# Design review: a nanobody against a bacterial uracil DNA glycosylase superfamily protein

Target sequence: MPQNYKYLIMSYQYPFGQQVQSLVQQDRTPKKVFVLGVYASAVHARWKKDGKTICPALAVASEPRIFWDGNIDEAKEIISKIQIPTEVGTLEPAGEHLNGPSAKVLDEHILGILGYSRKNAWLCDLLPETRINDGQAKVIEKEYNPLIEKYGLNEVNIPKRPTVFCDDKRRQEIVSELKESKASLLVLLGDIPIAQFLNKVAEVPYKSLQEYVELYGYGTITAATVDGHTVNVLPLAHPRQIGALGAHSDKWTKFHQEWESNINK

Starting nanobody sequence: EVQLVESGGGLVQPGGSLTLSCAASGFTLSKTTTAWYRQAPGKKRELVAGIRIDGKTHYMDSVKGRFTISRDNAKNSVYLQMNSLRAEDTAVYYCATFSLKGNLTNTVWGQGTLVTVSS

Predicted starting complex, target first:
């Protein structure tokens, strides 16, 4: 009779050997708001060799918590644990805006506007692990992979960013977290949580943020039933779309600013 | 106390017209999105038409051109003008309001008003 047997599952590794961690909400006490994002980011390091920057922002470790703020002292501590042969260079924290860029937008322009702080929030991603974007994959193939055999480095097996971020099992895990949170408000950050979570676990007449806006107007709270549990629902643009970040959208920024101006009037 | 009260349902012949009213009390309708839903026997409730805070309207495809939603801020009421009615429009019609985050309850529903389209 198998009890307490450990099933060996191949885990993903970053460049230079840190294991990918699954990020879950740590403070499991009741919350006022449940925030659903897309997938976990990573701690980024500047990789330098012979005085030259090989990669300004290489993903090297999992973030210490969901929507991490990129704190420089934490980044230094995390990166200091990474063993890298002197022949391949050095790692240091990536530039100011390259770690945790969404956290300030979440805190100030979403939670703060709703009258909440992180203390009031349960944070969750559809995919609680990092994935490799095209830029990271290109750097790994071009700069890291040629060094593996010569210097005894680990292979990097983190999958590329998918188009489908969760399956039915993951959706049920998120539903269980939503119920555990006791939160009465579910915030969905962008199209992907709407399409791949809300539209799969509730009967709503929209499949995207744009369709939601056409029906109700940006920032309008509606109710939905999720597995027999009634919750208030607020789809918003993702922090990367409404901040001064790489995925910025003038359209969604204007909608969001208008919402900020009109709420509580 | 926050309430929505629908009225104006009834029996009407195919091709006829009917106006549904949704009167709000205890809150200001112009600060909410208001929508009409309907539920036919044995079917799920479906969105019919909506009017946003900014006054823009939306309609399901099957009623577009036949139904008109409007809001009268002075009367704190929303209306659904239904023209060219068909048997398929037979349902209980509900109005609901949705608001921005604040002190309002998130969704207020009316009791429903029955529309029967038959000869």
């Amino acid at each position: 009779m198998p009890q307490n047997y450990k099933y060996l599952i191949m885990s993903y590794q970053y460049p230079f050997g840190q294991q990918v961690q699954s990020l879950v909400q740590q403070d499991r006490t009741p919350k006022k708001v449940f925030v659903l994002g897309v997938y976990a980011s990573a701690v980024h390091a500047r990789w330098k060799k012979d005085g030259k920057t090989i990669c300004p922002a290489l993903a090297v470790a999992s973030e210490p918590r969901i929507f991490w703020d990129g704190n420089i002292d934490e980044a230094k501590e995390i990166i200091s644990k990474i063993q890298i042969p002197t022949e391949v260079g050095t790692l240091e924290p990536a530039g100011e805006h390259l770690n945790g860029p969404s956290a300030k937008v979440l805190d100030e322009h979403i939670l703060g506007i709703l009258g909440y702080s992180r203390k009031n929030a349960w944070l969750c991603d559809l995919l609680p692990e990092t994935r490799i974007n095209d830029g990271q994959a290109k750097v790994i193939e071009k700069e890291y992979n040629p060094l593996i055999e010569k210097y005894g480095l680990n292979e990097v097996n983190i999958p590329k960013r998918p188009t489908v971020f969760c399956d039915d099992k993951r959706r049920q895990e998120i539903v269980s977290e939503l119920k555990e949170s006791k939160a009465s408000l579910l915030v969905l950050l962008g199209d992907i949580p709407i399409a791949q979570f809300l539209n799969k676990v509730a009967e709503v007449p929209y499949k995207s943020l744009q369709e939601y806006v056409e029906l109700y107007g940006y920032g309008t709270i509606t109710a939905a039933t999720v597995d027999g549990h009634t919750v208030n629902v607020l789809p918003l643009a993702h922090p990367r779309q409404i901040g001064a970040l790489g995925a910025h959208s003038d359209k969604w920024t204007k909608f969001h600013q208008e919402w900020e101006s009109n709420i509580n009037k | 106390e926050v309430q929505l009260v629908e009225s104006g349902g009834g029996l009407v012949q195919p091709g006829g017209s009917l106006t549904l009213s949704c009167a709000a009390s205890g809150f200001t309708l112009s600060k909410t999105t208001t929508a009409w839903y309907r539920q036919a026997p044995g079917k799920k409730r479906e969105l019919v038409a909506g009017i946003r805070i900014d006054g823009k309207t939306h309609y399901m495809d099957s009623v577009k051109g036949r139904f008109t939603i409007s809001r009268d801020n002075a009367k704190n009421s929303v209306y659904l003008q239904m023209n060219s009615l068909r048997a398929e429009d037979t349902a209980v019609y509900y109005c609901a309001t949705f608001s921005l985050k604040g002190n309002l309850t998130n969704t207020v529903w009316g009791q429903g008003t029955l529309v029967t389209v038959s000869s």

Every structure and binding outcome described here was computed, and none was measured.

## The CDR3 loop

Round 1 introduced L100Y (numbered sequentially along the chain, not by an antibody scheme), which was predicted to disfavor binding relative to the starting design, the first baseline. The binder's L100 had rested against target G219 and N262, whereas the tyrosine variant could not be placed reliably. A glycine lets a neighbor approach the backbone closely, and a rigid aromatic ring may have fitted that spot less well than leucine.

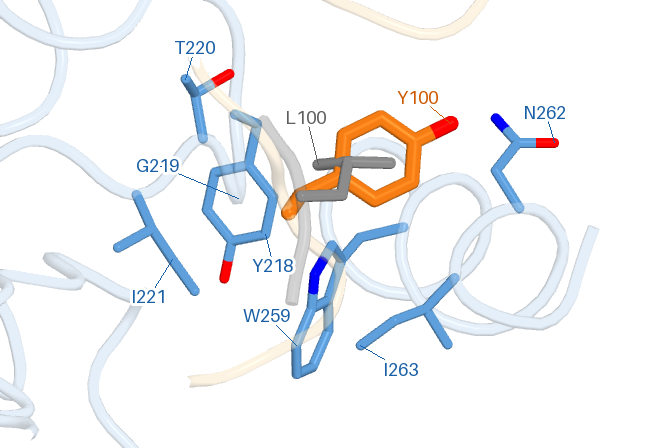
L100Y, with the old side chain in gray, the new one in orange and target residues, including G219, W259 and N262, in blue. Throughout, dashed lines are the polar contacts of just the one model drawn; the discussion ignores those that don't recur across predictions.

With G102R in place in round 2, the binder was predicted to underperform the baseline. Its G102 had made no consistent contact with the target, and the variant's position was uncertain, so contacts did not explain the loss. The loop may have needed glycine's backbone freedom or lacked room for arginine.

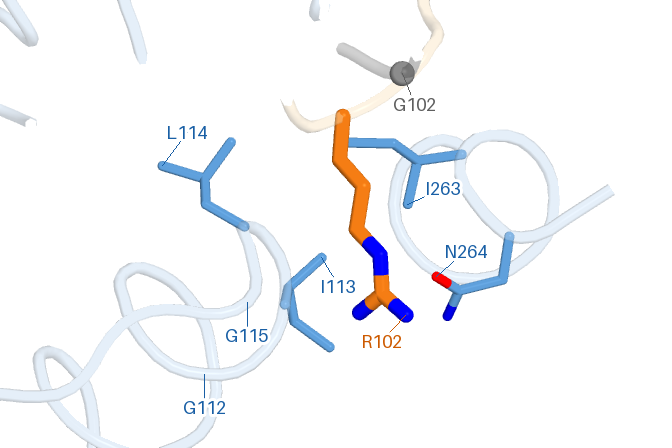
G102R, shown with target residues G112 to G115, I263 and N264.

In round 3, the computed effect of F98Y was to weaken binding. The binder's F98 had packed against target Y216 and T222, and no dependable arrangement emerged with tyrosine. The change added only a hydroxyl, which can be costly to bury without a hydrogen-bond partner.

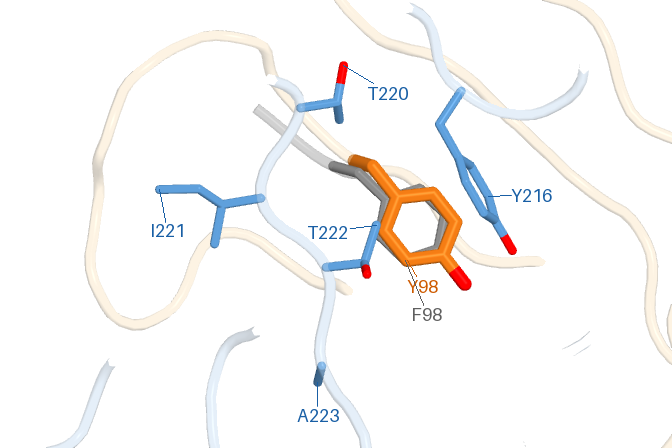
F98Y, shown with target Y216 and T220 to A223.

When introduced in round 4, F98M impaired predicted binding. The model no longer settled on a bound geometry. Methionine is nonpolar but flexible and has no ring, so the two changes at this position together suggested that target Y216 and T222 suited a flat ring without a polar tip.

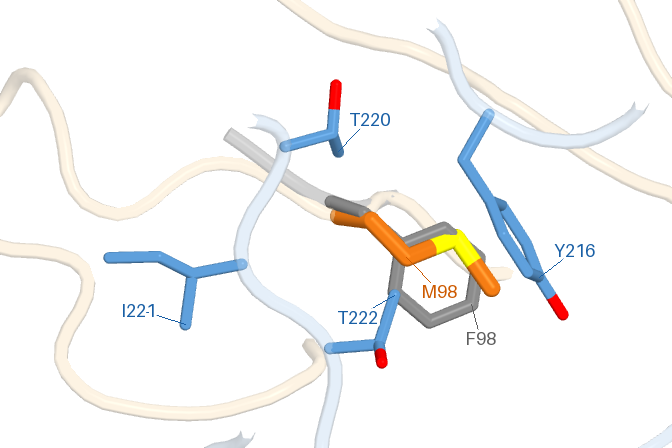
F98M, laid onto the earlier design's pose, with target Y216 and T220 to T222.

The K101N variant of round 5 was expected to bind less tightly than the baseline. The binder's K101 had only grazed target I221, I263 and N264, yet the complex became uncertain with asparagine. Such light contacts offered little explanation, although lysine's long hydrocarbon stem may have suited the two isoleucines better than a short amide did.

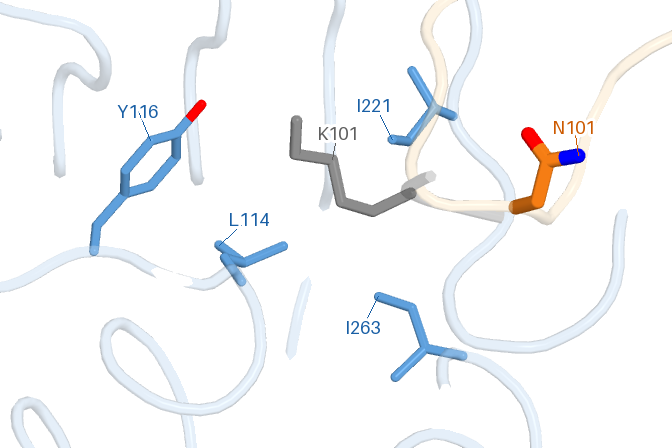
K101N, shown with target L114, Y116, I221 and I263.

Round 6 tried K101D, which came out behind the baseline in the prediction. Aspartate reversed the charge, and its contacts could not be assigned with confidence. Since neutral asparagine had also lost, the shared cause was plausibly the removal of lysine's length or positive charge.

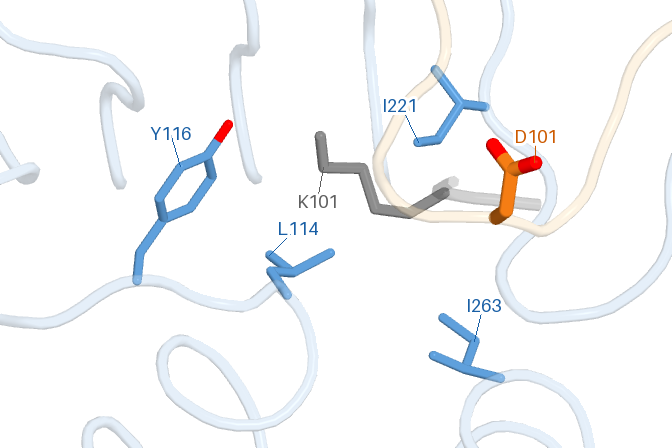
K101D, shown with target L114, Y116, I221 and I263.

In round 7, N106Y was modelled as unfavorable to binding. The binder's N106 had just brushed target I221. A ring could in principle cover more of an isoleucine, but the variant gave no trustworthy complex in which to see that. The starting design remained the baseline.

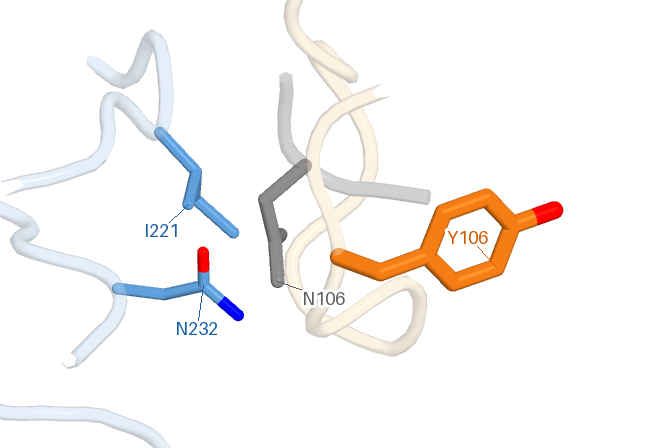
N106Y, shown with target I221 and N232.

## CDR2 and the target helix at V213 to Y216

Carrying H58M in round 8, the binder fell short of the baseline in predicted binding. Its H58 had lain against target L215, while the methionine variant had no well-defined placement. Methionine is ordinarily a good partner for leucine, so histidine's compact shape or polarity may have mattered more than hydrophobicity.

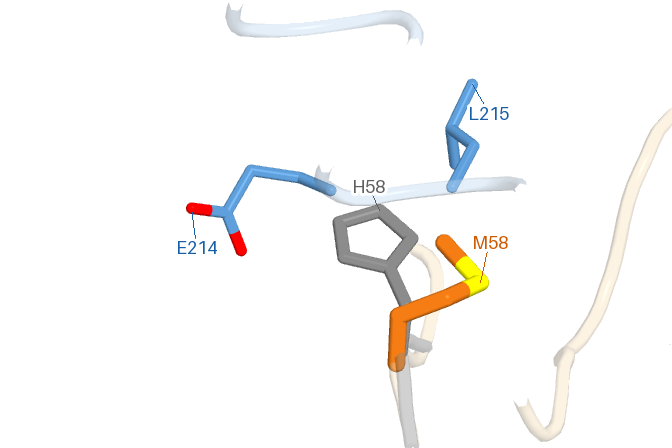
H58M, laid onto the earlier design's pose, with target E214 and L215.

## CDR3 beside target G219 and N262

What L100V did in round 9 was weaken predicted binding. The leucine's packing on target G219 and N262 gave way to an unresolved interface. Valine is shorter and branches next to the backbone, so it may have lacked the reach. With the larger tyrosine also behind, leucine's size and shape appeared to be the closest match.

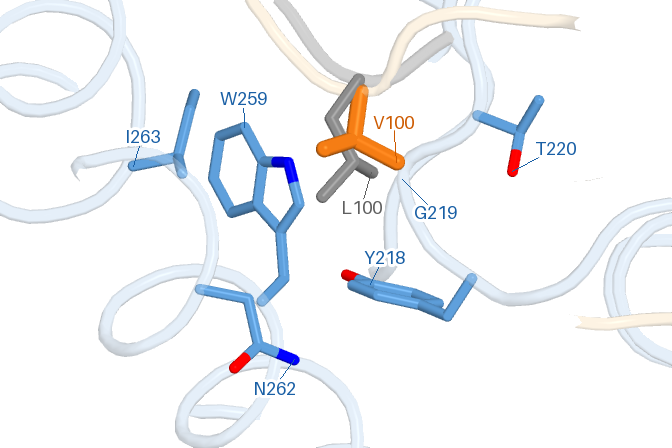
L100V, shown with target residues including G219, W259, N262 and I263.

## CDR2 at the end of the target helix

Introduced in round 10, R52A reduced computed binding. The binder's R52 had hydrogen-bonded to the backbone of target V213 and packed on L215, Y216 and G217, and the alanine variant could not be positioned with any certainty. Backbone carbonyls near a helix's C-terminal end are natural partners for arginine, and alanine probably gave up both that bond and much of the packing.

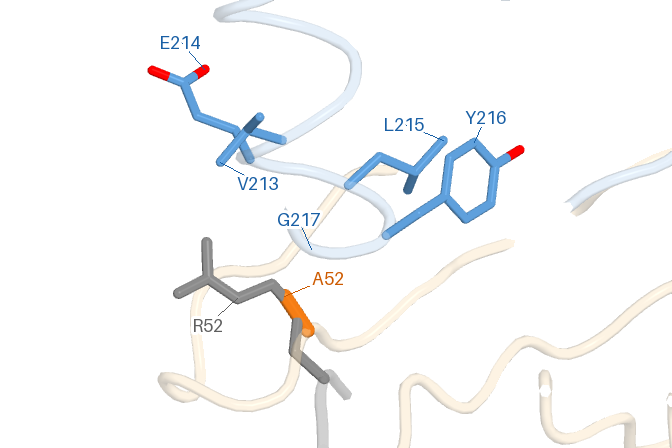
R52A, shown with target V213 to G217.

## CDR3 along the target strand at T222 and A223

The T107I variant of round 11 was predicted to bind more tightly than the baseline, and replaced it. The binder's T107 had scarcely reached target A223, whereas I107 packed against both T222 and A223. Isoleucine keeps threonine's branched shape but exchanges the hydroxyl for an ethyl group, which likely gave better cover to the methyl groups on this strand.

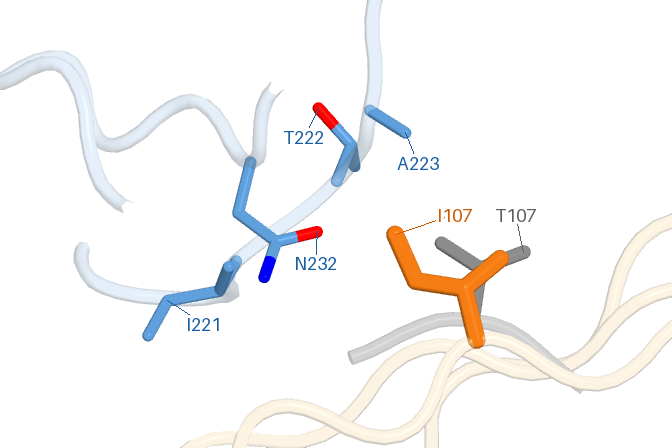
T107I, shown with target I221, T222, A223 and N232.

## CDR2 and its surroundings

With H58F added to the T107I baseline in round 12, the binder was predicted to underperform by a wide margin, and the change was dropped. Histidine had packed on target L215, but phenylalanine yielded no reliable binding mode. A ring alone was evidently insufficient. As both nonpolar replacements had lost, histidine's polarity or small ring seemed the likelier requirement.

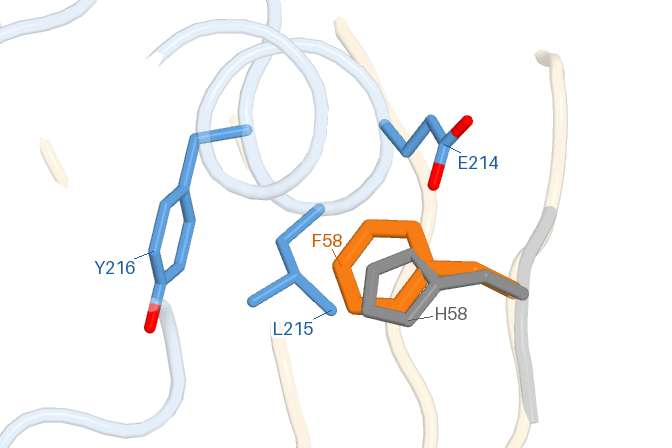
H58F, laid onto the earlier design's pose, with target E214, L215 and Y216.

In round 13, the effect of T57I was to strengthen predicted binding greatly, and it joined T107I in the baseline. Neither threonine nor isoleucine at this binder position kept a steady contact with the target, so contacts did not explain the gain. One possibility was that isoleucine steadied the part of CDR2 that presented R52 and H58.

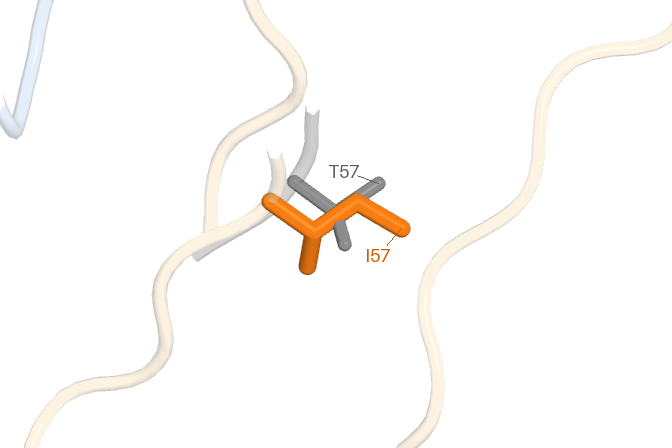
T57I, with no target residue close enough to be drawn.

When introduced into that baseline in round 14, R52V severely impaired modelled binding and was not kept. Arginine had still been bonded to the backbone of target V213 and packed on L215 and Y216, while the valine variant's placement was unclear. Like alanine, valine has no side-chain donor and little reach, which suggested that a small nonpolar group could not do arginine's job.

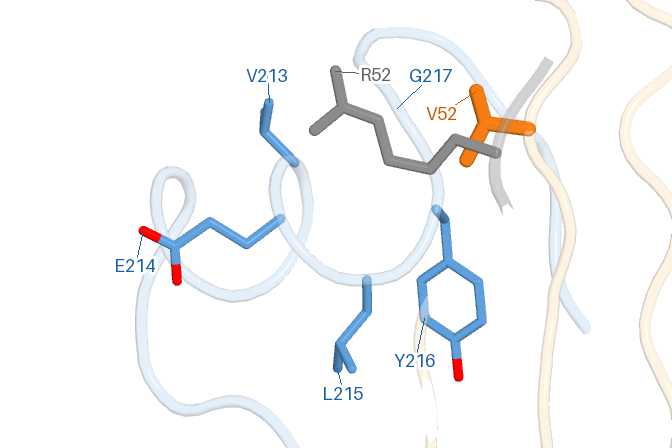
R52V, shown with target V213 to G217.

## The whole interface

The best design carried T57I and T107I. Its predicted binding was far better than that of the starting design, and its interface was modelled with confidence.

Final sequence: EVQLVESGGGLVQPGGSLTLSCAASGFTLSKTTTAWYRQAPGKKRELVAGIRIDGKIHYMDSVKGRFTISRDNAKNSVYLQMNSLRAEDTAVYYCATFSLKGNLTNIVWGQGTLVTVSS

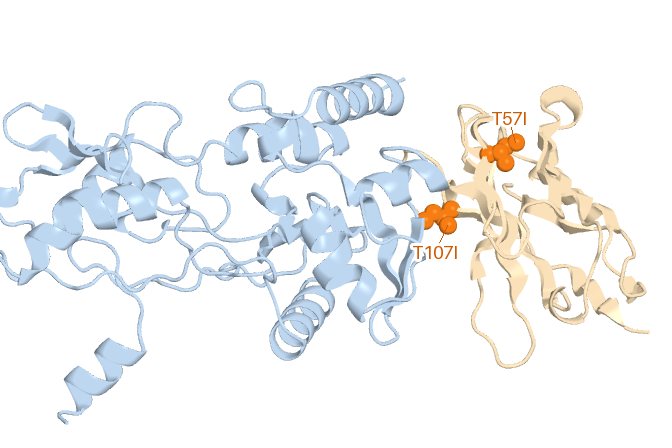
The final complex, with the target in pale blue, the binder in pale orange and the side chains changed by T57I and T107I as orange spheres.

The predictions favored a binder that held two adjoining parts of the target. The first was the helix end around L215 and Y216. Binder T33 hydrogen-bonded to the backbone of target Y216, binder Y37 bonded to the same residue, and framework K44 and L47 packed on target E203 and on P205 and L215, respectively. None of those four was varied. In CDR2, the preferred residues were a long hydrogen-bond donor, arginine, at 52 and histidine at 58.

The second part ran from target G219 to A223, with N262 and I263 alongside. Binder S99 paired backbone to backbone with target I221. Around it, the predictions favored closely fitted nonpolar side chains: phenylalanine at 98, leucine at 100 and isoleucine at 107. Away from direct contact, they strongly favored isoleucine at 57.

The predictions argued against small nonpolar residues at binder position 52, methionine or phenylalanine at 58, a hydroxylated or ringless side chain at 98, and a larger or smaller one at 100. They also favored keeping binder K101, G102 and N106, where every change tried lost ground even though those residues made little or no contact with the target.